Scientist: The target is a tail assembly chaperone from Microbacteriaceae, possibly just one domain, and the binder is an antibody Fv.

Target: MATRATKPAPAFTDADFDNWTEDDEDKAIAALAPDVKHIIVEKKFVGRFEDGVIVQLPLNITLDDLDALSESTENPVEQVKSMLRTIGGEDAVREFSAHNFTETLAMTTRFFDVFQRVAGAKLPES

Starting design: VH: EVQLVESGGGLVQPGGSLRLSCAASGYTYTLPFSNWVRQAPGKGLEWMGWINTHSGRTIYADSVKGRFTFSLDTSKSTAYLQMNSLRAEDTAVYYCARSFLYHYFQYWGQGTLVTVSS VL: DIQMTQSPSSLSASVGDRVTITCKASQNVLVFLAWYQQKPGKAPKALIYSASSLQSGVPYRFSGSGSGTDFTLTISSLQPEDFATYYCQQYFSRRLTFGQGTKVEIK

Co-folded model of the target and the binder:
């Protein structure tokens, strides 16, 4: 005699919430760590998101470019968007911004770490 | 290696004026923002503002706007802090620090003491 | 301006203790937060940037965590040379601000 399916299982149960431990939370958070990578090619920072999308940021901006960034932007995220625009236009900015926030923040952090080291490297005086 | 050396500190009476210097050496081309940070005796750090060493543009913290002026020697990596109408509460060690943009400061001078007292 | 508030103002701890210092921002600063160490008579020294990235040459017992408004500096096993005052600083805004500092004294 066939039994009738009653309903789909709920997506979440009370036990899912009630049994959640600090260890469960730590493991879950660690698994969400963004896996973004970068390389340096010629005078560009080339970043790869987890989905394989590539973004490019210049490492050889002029002093006029630095001045424009400092005068036109209020924060580091807007600085990255402005730099993305110089190579890939608004399409690059939109692509970058469409990614998960944790990934875009990790990419921003990687870029500024590299850029800071380039800025501290030996460069010709002008 | 970037090195920063402050000078010009000393004893000055209230209402007086004093000019501090920050001489930079090494590759400062990519660290265009010269920042001033002060620390009163036994107190914390207070950012005072920056000058963009390329353009001469400035941002001042509200606490110093109007009495203090940043300027540059155009032929050298020297930034100046002109302090006017000094008050006892301006007594502090004055540091200069360099940054790429308005980022954190990896390069600091050793500081120069300004004492404002009768 | 963005206000940065540190806790505690001071603490005493023994060599080998785990020390935790917190910093709260009045507005979201994402991860654009640095930690500095300052010893008496010396200029500040950067320890942590981007909330959790360790400066070159800084011992691994130092770590930073947090994002948004709540940040933590941890010293996993306090050493005698860690006697200093610690400051957080946000650099999300071009108008930079420091926390008031946390003095760490070794017993």
């Amino acid at each position: 005699m066939a039994t009738r399916a009653t309903k789909p299982a709920p997506a979440f149960t009370d036990a899912d919430f009630d049994n959640w431990t600090e260890d469960d939370e730590d493991k879950a958070i660690a698994a969400l760590a963004p896996d973004v990578k970068h390389i340096i090619v010629e005078k560009k920072f080339v970043g790869r998101f987890e989905d394989g999308v590539i973004v490019q940021l210049p490492l050889n901006i002029t002093l006029d470019d630095l001045d424009a960034l400092s005068e036109s932007t209020e924060n580091p995220v807007e600085q990255v968007k402005s730099m993305l625009r110089t190579i890939g236009g608004e399409d690059a900015v939109r692509e970058f911004s469409a990614h998960n926030f944790t990934e875009t923040l990790a990419m921003t952090t990687r870029f500024f770490d590299v850029f800071q080291r380039v800025a501290g490297a030996k460069l010709p005086e002008s | 290696e970037v090195q920063l050396v402050e000078s010009g500190g000393g004893l000055v009476q209230p209402g007086g004026s004093l000019r501090l210097s920050c001489a930079a050496s090494g590759y400062t081309y990519t660290l265009p923002f010269s920042n001033w940070v002060r620390q009163a005796p036994g107190k914390g750090l207070e950012w005072m503002g920056w000058i963009n060493t390329h353009s001469g543009r400035t941002i001042y913290a509200d606490s110093v706007k109007g009495r203090f002026t940043f300027s540059l020697d155009t032929s050298k990596s020297t930034a100046y802090l002109q302090m006017n109408s000094l008050r006892a509460e301006d007594t502090a060690v004055y540091y200069c620090a360099r940054s790429f943009l308005y980022h954190y400061f990896q390069y600091w001078g050793q500081g120069t003491l300004v004492t404002v007292s009768s | 301006d963005i206000q940065m508030t540190q806790s505690p103002s001071s603490l005493s701890a023994s060599v080998g203790d785990r020390v935790t210092i917190t910093c709260k921002a009045s507005q979201n600063v994402l991860v654009f937060l640095a930690w500095y160490q300052q010893k008496p008579g010396k200029a500040p020294k950067a320890l942590i940037y981007s909330a959790s990235s360790l400066q070159s040459g800084v011992p691994y017992r130092f770590s930073g965590s947090g994002s948004g408004t709540d940040f933590t500096l941890t010293i996993s096993s306090l050493q005698p040379e860690d006697f200093a005052t610690y400051y957080c600083q946000q650099y999300f805004s071009r108008r930079l601000t420091f926390g008031q500092g946390t003095k760490v004294e070794i017993k």

Where is the site?

Colleague: On a mostly helical surface spanning target residues 63–79 and 105–120. Numbering runs sequentially along each chain. Binder residues carry VH or VL; the rest are the target's. Every structure, gain, loss and neutral effect here is a computational estimate, not a measurement.

Scientist: What does VL Phe32→Trp do? This CDR-L1 ring lies against Pro76, Val77, Leu105 and Thr108.

Colleague: Predicted binding is unchanged, so the starting design remains the running best. Tryptophan covers the same residues, suggesting either ring fits.

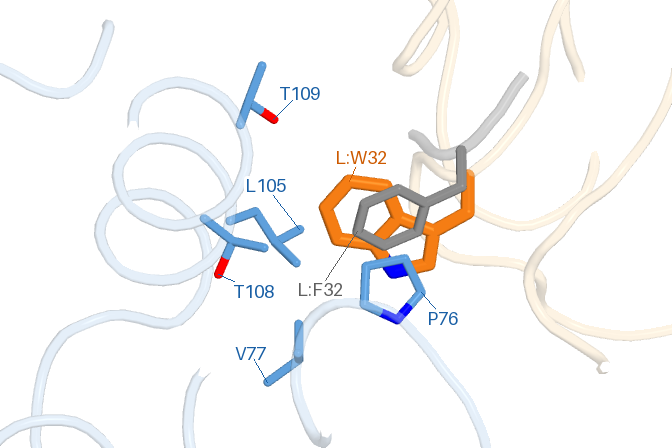
VL Phe32→Trp near Pro76, Val77, Leu105 and Thr108, with the old side chain gray, the new one orange and target residues blue. The close-ups each come from a single predicted structure, whose polar contacts are dashed; only those that persist from model to model count as bonds in the text.

Scientist: And VH Tyr104→Gly, in CDR-H3? The tyrosine rests on Gln116 and hydrogen-bonds to it.

Colleague: That is computed to be unfavorable and is dropped. The complex cannot be modelled confidently. Glycine removes the side chain and may also loosen the loop.

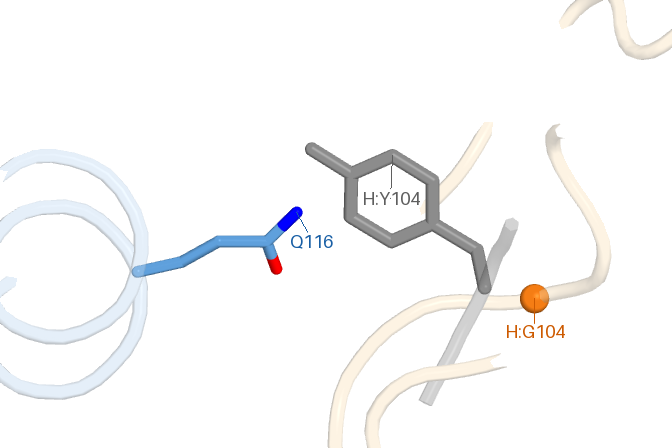
VH Tyr104→Gly beside Gln116.

Scientist: VL Leu30, in CDR-L1, touches Phe101 and Leu105. What about Leu30→Phe?

Colleague: The model finds it neutral, and leucine stays. Phenylalanine meets the same partners, so extra hydrophobic bulk apparently adds little.

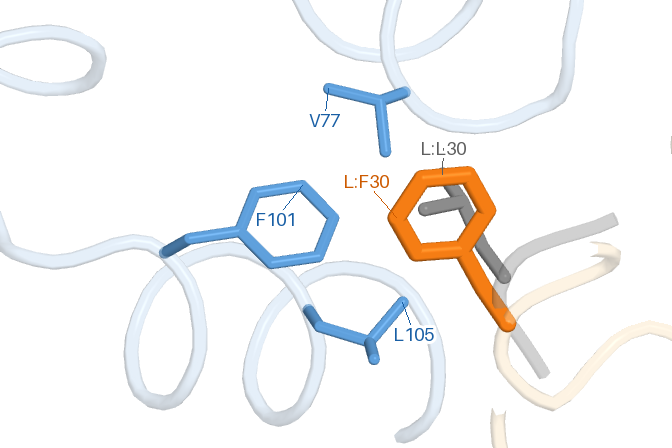
VL Leu30→Phe with Val77, Phe101 and Leu105.

Scientist: Next is VH Phe33→Asp, in CDR-H1, where the ring sits against Ser70.

Colleague: This mutant is more likely to bind, by the model, and becomes the running best. Aspartate hydrogen-bonds to Ser70, whose hydroxyl probably prefers a polar partner. VH Ser55 and VL Arg94 also gain hydrogen bonds to Glu71, and the VH Leu101 backbone to Gln79.

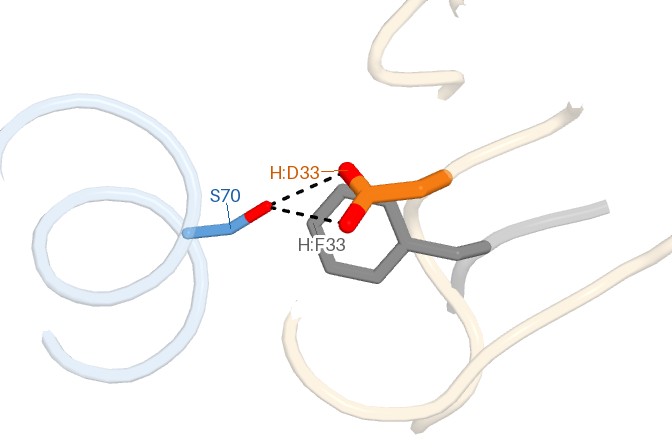
VH Phe33→Asp beside Ser70.

Scientist: What about VL Phe32→Trp on this background? The phenylalanine still touches Pro76, Val77, Leu105 and Thr108.

Colleague: Here it is computed to be favorable and is kept. Its own partners are unchanged, but VH Leu101 reaches Phe112, while VH Asn52 hydrogen-bonds to Ser70 and VH Gln106 to Gln116. The benefit may come from how the whole interface settles.

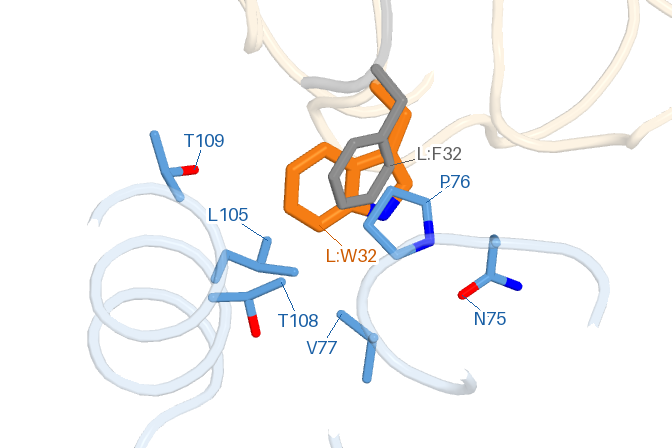
VL Phe32→Trp among Asn75, Pro76, Val77, Leu105 and Thr108.

Scientist: Now VH Asn52→Asp with VL Leu30→Ile. The CDR-H2 asparagine hydrogen-bonds to Asp67 and Ser70; the leucine touches Leu105.

Colleague: The pair is far less likely to bind, by the model, and is discarded. No reliable pose emerges. A carboxylate beside Asp67 could be repelled, but neither substitution is isolated.

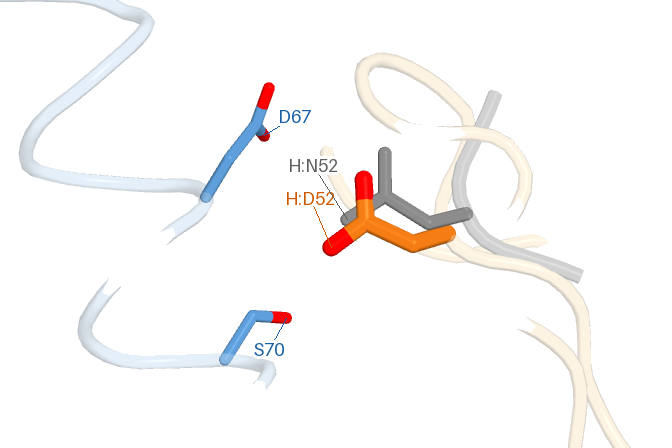
VH Asn52→Asp near Asp67 and Ser70, with the mutant laid onto the earlier design's pose.

Scientist: How does VL Tyr91→Arg fare? That CDR-L3 tyrosine leans on Pro76.

Colleague: It is computed to be strongly unfavorable, so tyrosine stays. The binder's placement becomes uncertain. Aromatic rings stack well on proline, and a flexible, charged chain is probably a poor replacement.

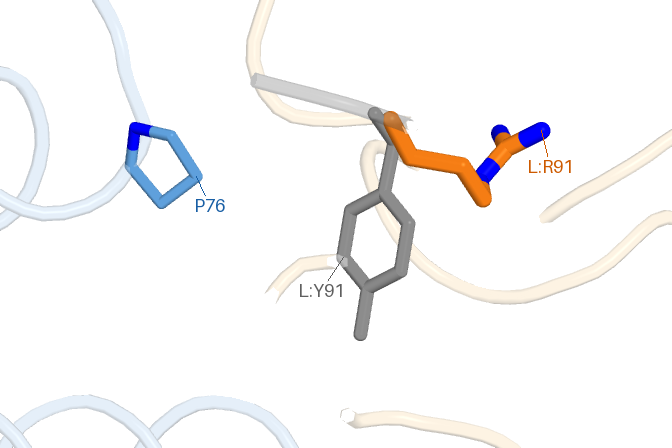
VL Tyr91→Arg beside Pro76.

Scientist: And VH Tyr102→Gln, in CDR-H3? The tyrosine contacts Ser70 and hydrogen-bonds to its backbone.

Colleague: By the model, this mutant is much less likely to bind, and it is set aside. Glutamine lies against Phe112 instead, and VH Asn52 loses its hydrogen bonds to Asp67 and Ser70. That rearrangement may be the cost.

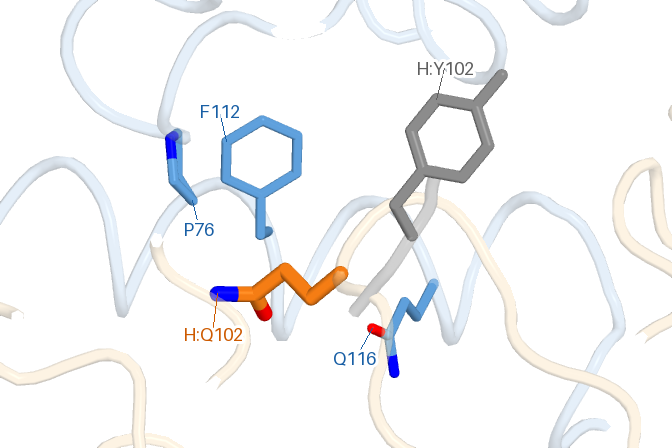
VH Tyr102→Gln with Pro76, Phe112 and Gln116, the old binder laid onto the new pose.

Scientist: VH His54, in CDR-H2, touches Leu63 and hydrogen-bonds to Asp67. What of His54→Tyr?

Colleague: The substitution is computed to be unfavorable, and histidine remains. Tyrosine keeps Leu63 but loses Asp67; perhaps the larger ring fits poorly.

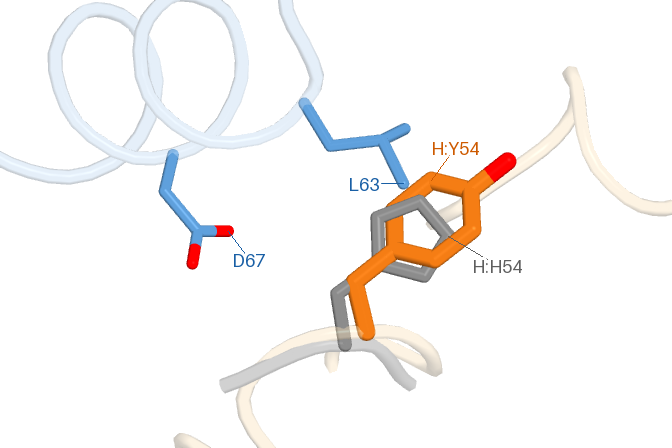
VH His54→Tyr near Leu63 and Asp67.

Scientist: Take VL Arg94→Tyr, in CDR-L3. Arginine forms a salt bridge with Glu74 and hydrogen-bonds to the Glu71 backbone.

Colleague: The mutant is more likely to bind, by the model, making it the running best. Tyrosine settles against Thr73, as does VH Tyr102, and VH Trp50 meets Glu71. This packing may outweigh the salt bridge, since exposed ion pairs often contribute little.

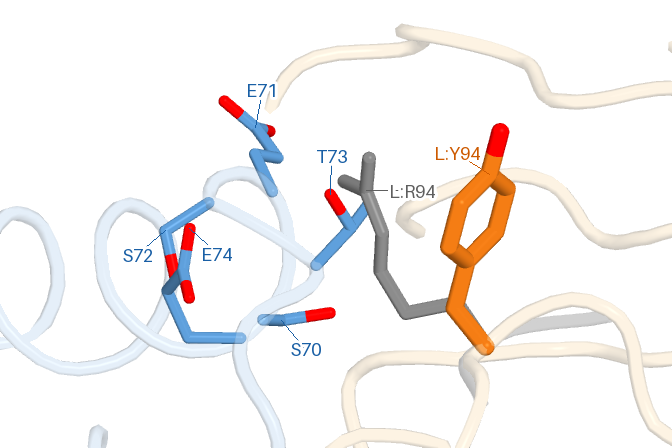
VL Arg94→Tyr beside target residues Ser70 through Glu74.

Scientist: What about VH Tyr27→Trp, in CDR-H1, where tyrosine touches Ala119 and Gly120?

Colleague: Predicted binding holds level, and it isn't kept. Tryptophan shifts to Lys122, Leu123 and Pro124, while VL Ser50 loses a hydrogen bond to Thr109. The changes may cancel.

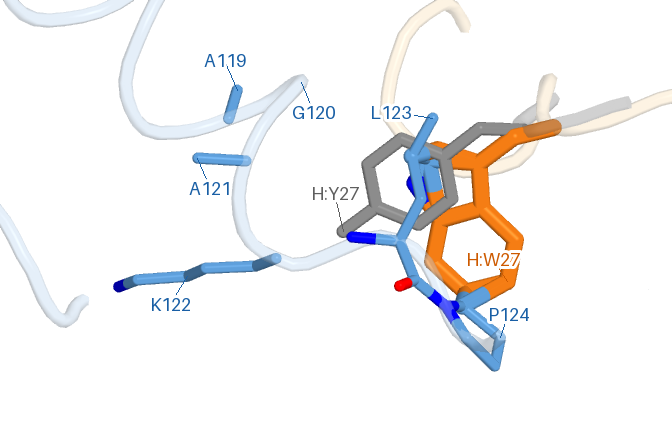
VH Tyr27→Trp along target residues Ala119 through Pro124.

Scientist: Now VH Pro32→Phe with VH Tyr102→Asn. The CDR-H1 proline touches Leu66; the tyrosine contacts Thr73 and Glu74 and hydrogen-bonds to the Glu74 and Asn75 backbone.

Colleague: Together they are computed to be favorable, and both carry forward. Phenylalanine covers Ala119 and Gly120, and asparagine hydrogen-bonds to the Ser70 backbone. VH Leu31 gains Leu63, Leu66 and Ala119, while VH Thr30 lets go of Ala119. Broader hydrophobic packing could explain it, but neither substitution can take the credit alone.

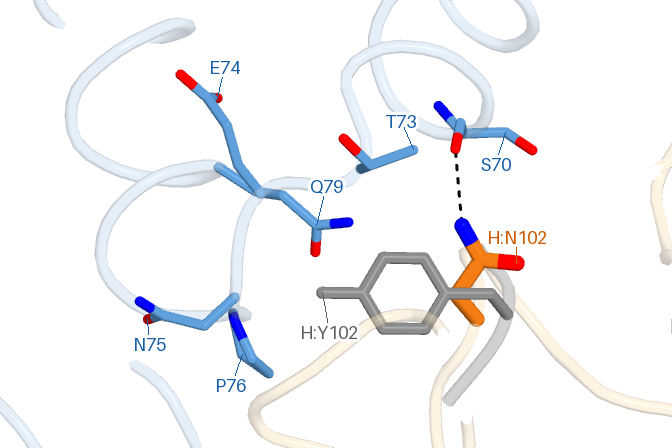
VH Tyr102→Asn near Ser70, Thr73, Glu74, Asn75 and Gln79.

Scientist: And the reversal, VL Trp32→Phe? Tryptophan now hydrogen-bonds to Asn75 besides covering its earlier partners.

Colleague: It is computed to be neutral, so tryptophan stays. Phenylalanine loses Asn75 but holds the rest. Tryptophan's advantage seems to depend on the background.

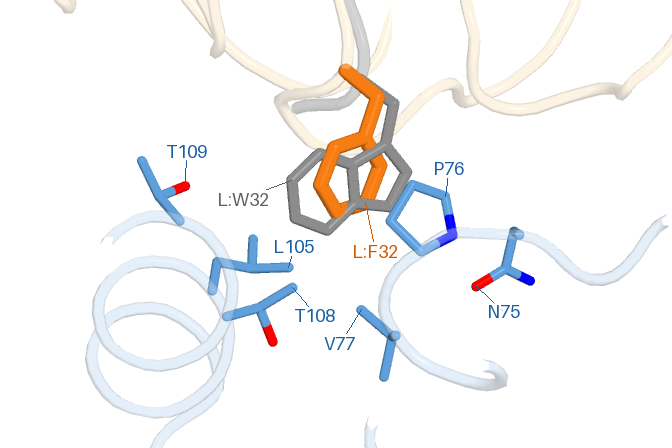
VL Trp32→Phe among Asn75, Pro76, Val77, Leu105 and Thr108.

Scientist: VL Phe92, in CDR-L3, rests on Asn75. What does Phe92→Ser do?

Colleague: The mutant is about as likely to bind, by the model, and isn't adopted. Serine only grazes Asn75, and VL Trp32 loses its hydrogen bond there, suggesting those contacts matter little.

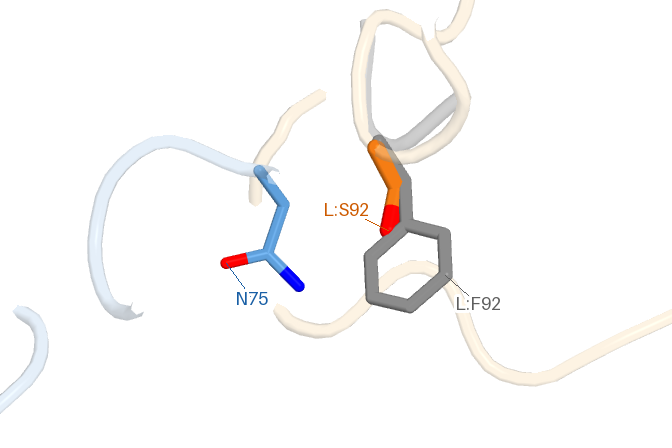
VL Phe92→Ser beside Asn75.

Scientist: And VH His54→Gly? Histidine still touches Leu63 and hydrogen-bonds to Asp67.

Colleague: The model sees no real difference, and the running best stands. Glycine scarcely reaches Asp67, and VH Asn52 loses its hydrogen bond there too. So tyrosine's earlier penalty more plausibly came from bulk than from a missing bond.

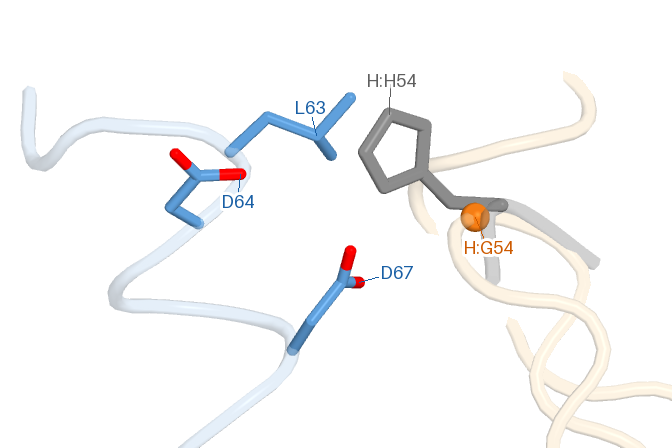
VH His54→Gly near Leu63, Asp64 and Asp67.

Scientist: Which design is best overall?

Colleague: The one carrying VH Pro32→Phe, Phe33→Asp and Tyr102→Asn, with VL Phe32→Trp and Arg94→Tyr. By the model it is far more likely to bind than the start, and its predicted interface is confident.

Final design: VH: EVQLVESGGGLVQPGGSLRLSCAASGYTYTLFDSNWVRQAPGKGLEWMGWINTHSGRTIYADSVKGRFTFSLDTSKSTAYLQMNSLRAEDTAVYYCARSFLNHYFQYWGQGTLVTVSS VL: DIQMTQSPSSLSASVGDRVTITCKASQNVLVWLAWYQQKPGKAPKALIYSASSLQSGVPYRFSGSGSGTDFTLTISSLQPEDFATYYCQQYFSYRLTFGQGTKVEIK

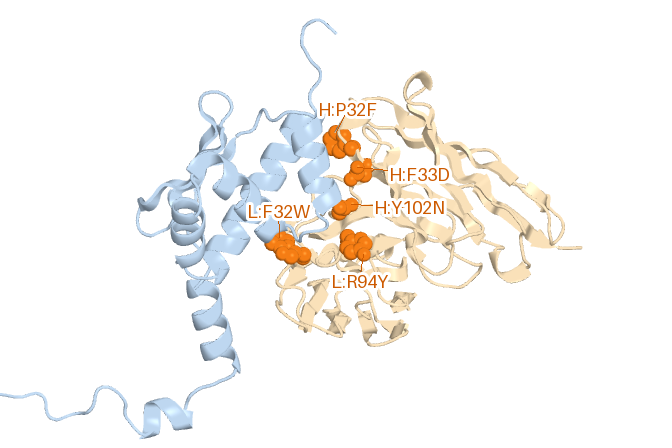
The final complex, with the target pale blue, the binder pale orange and side chains that differ from the start as orange spheres.

Scientist: So what does this target want?

Colleague: The predictions favor hydrophobic side chains at VH 31, 32, 100 and 101, covering Leu63, Leu66, Phe112, Phe115 and Ala119. They favor aromatics at VL 32 and 91 around Pro76, and tyrosine at VL 94 against Thr73. Around Asp67, Ser70 and Glu71, they favor compact polar partners: aspartate at VH 33, asparagine at VH 52 and, at least alongside VH Phe32, asparagine at VH 102. VH 27, VL 30 and VL 92 look more forgiving.

They argue against glycine at VH 104, glutamine at VH 102, tyrosine at VH 54, arginine at VL 91 and, tentatively, an acidic residue facing Asp67.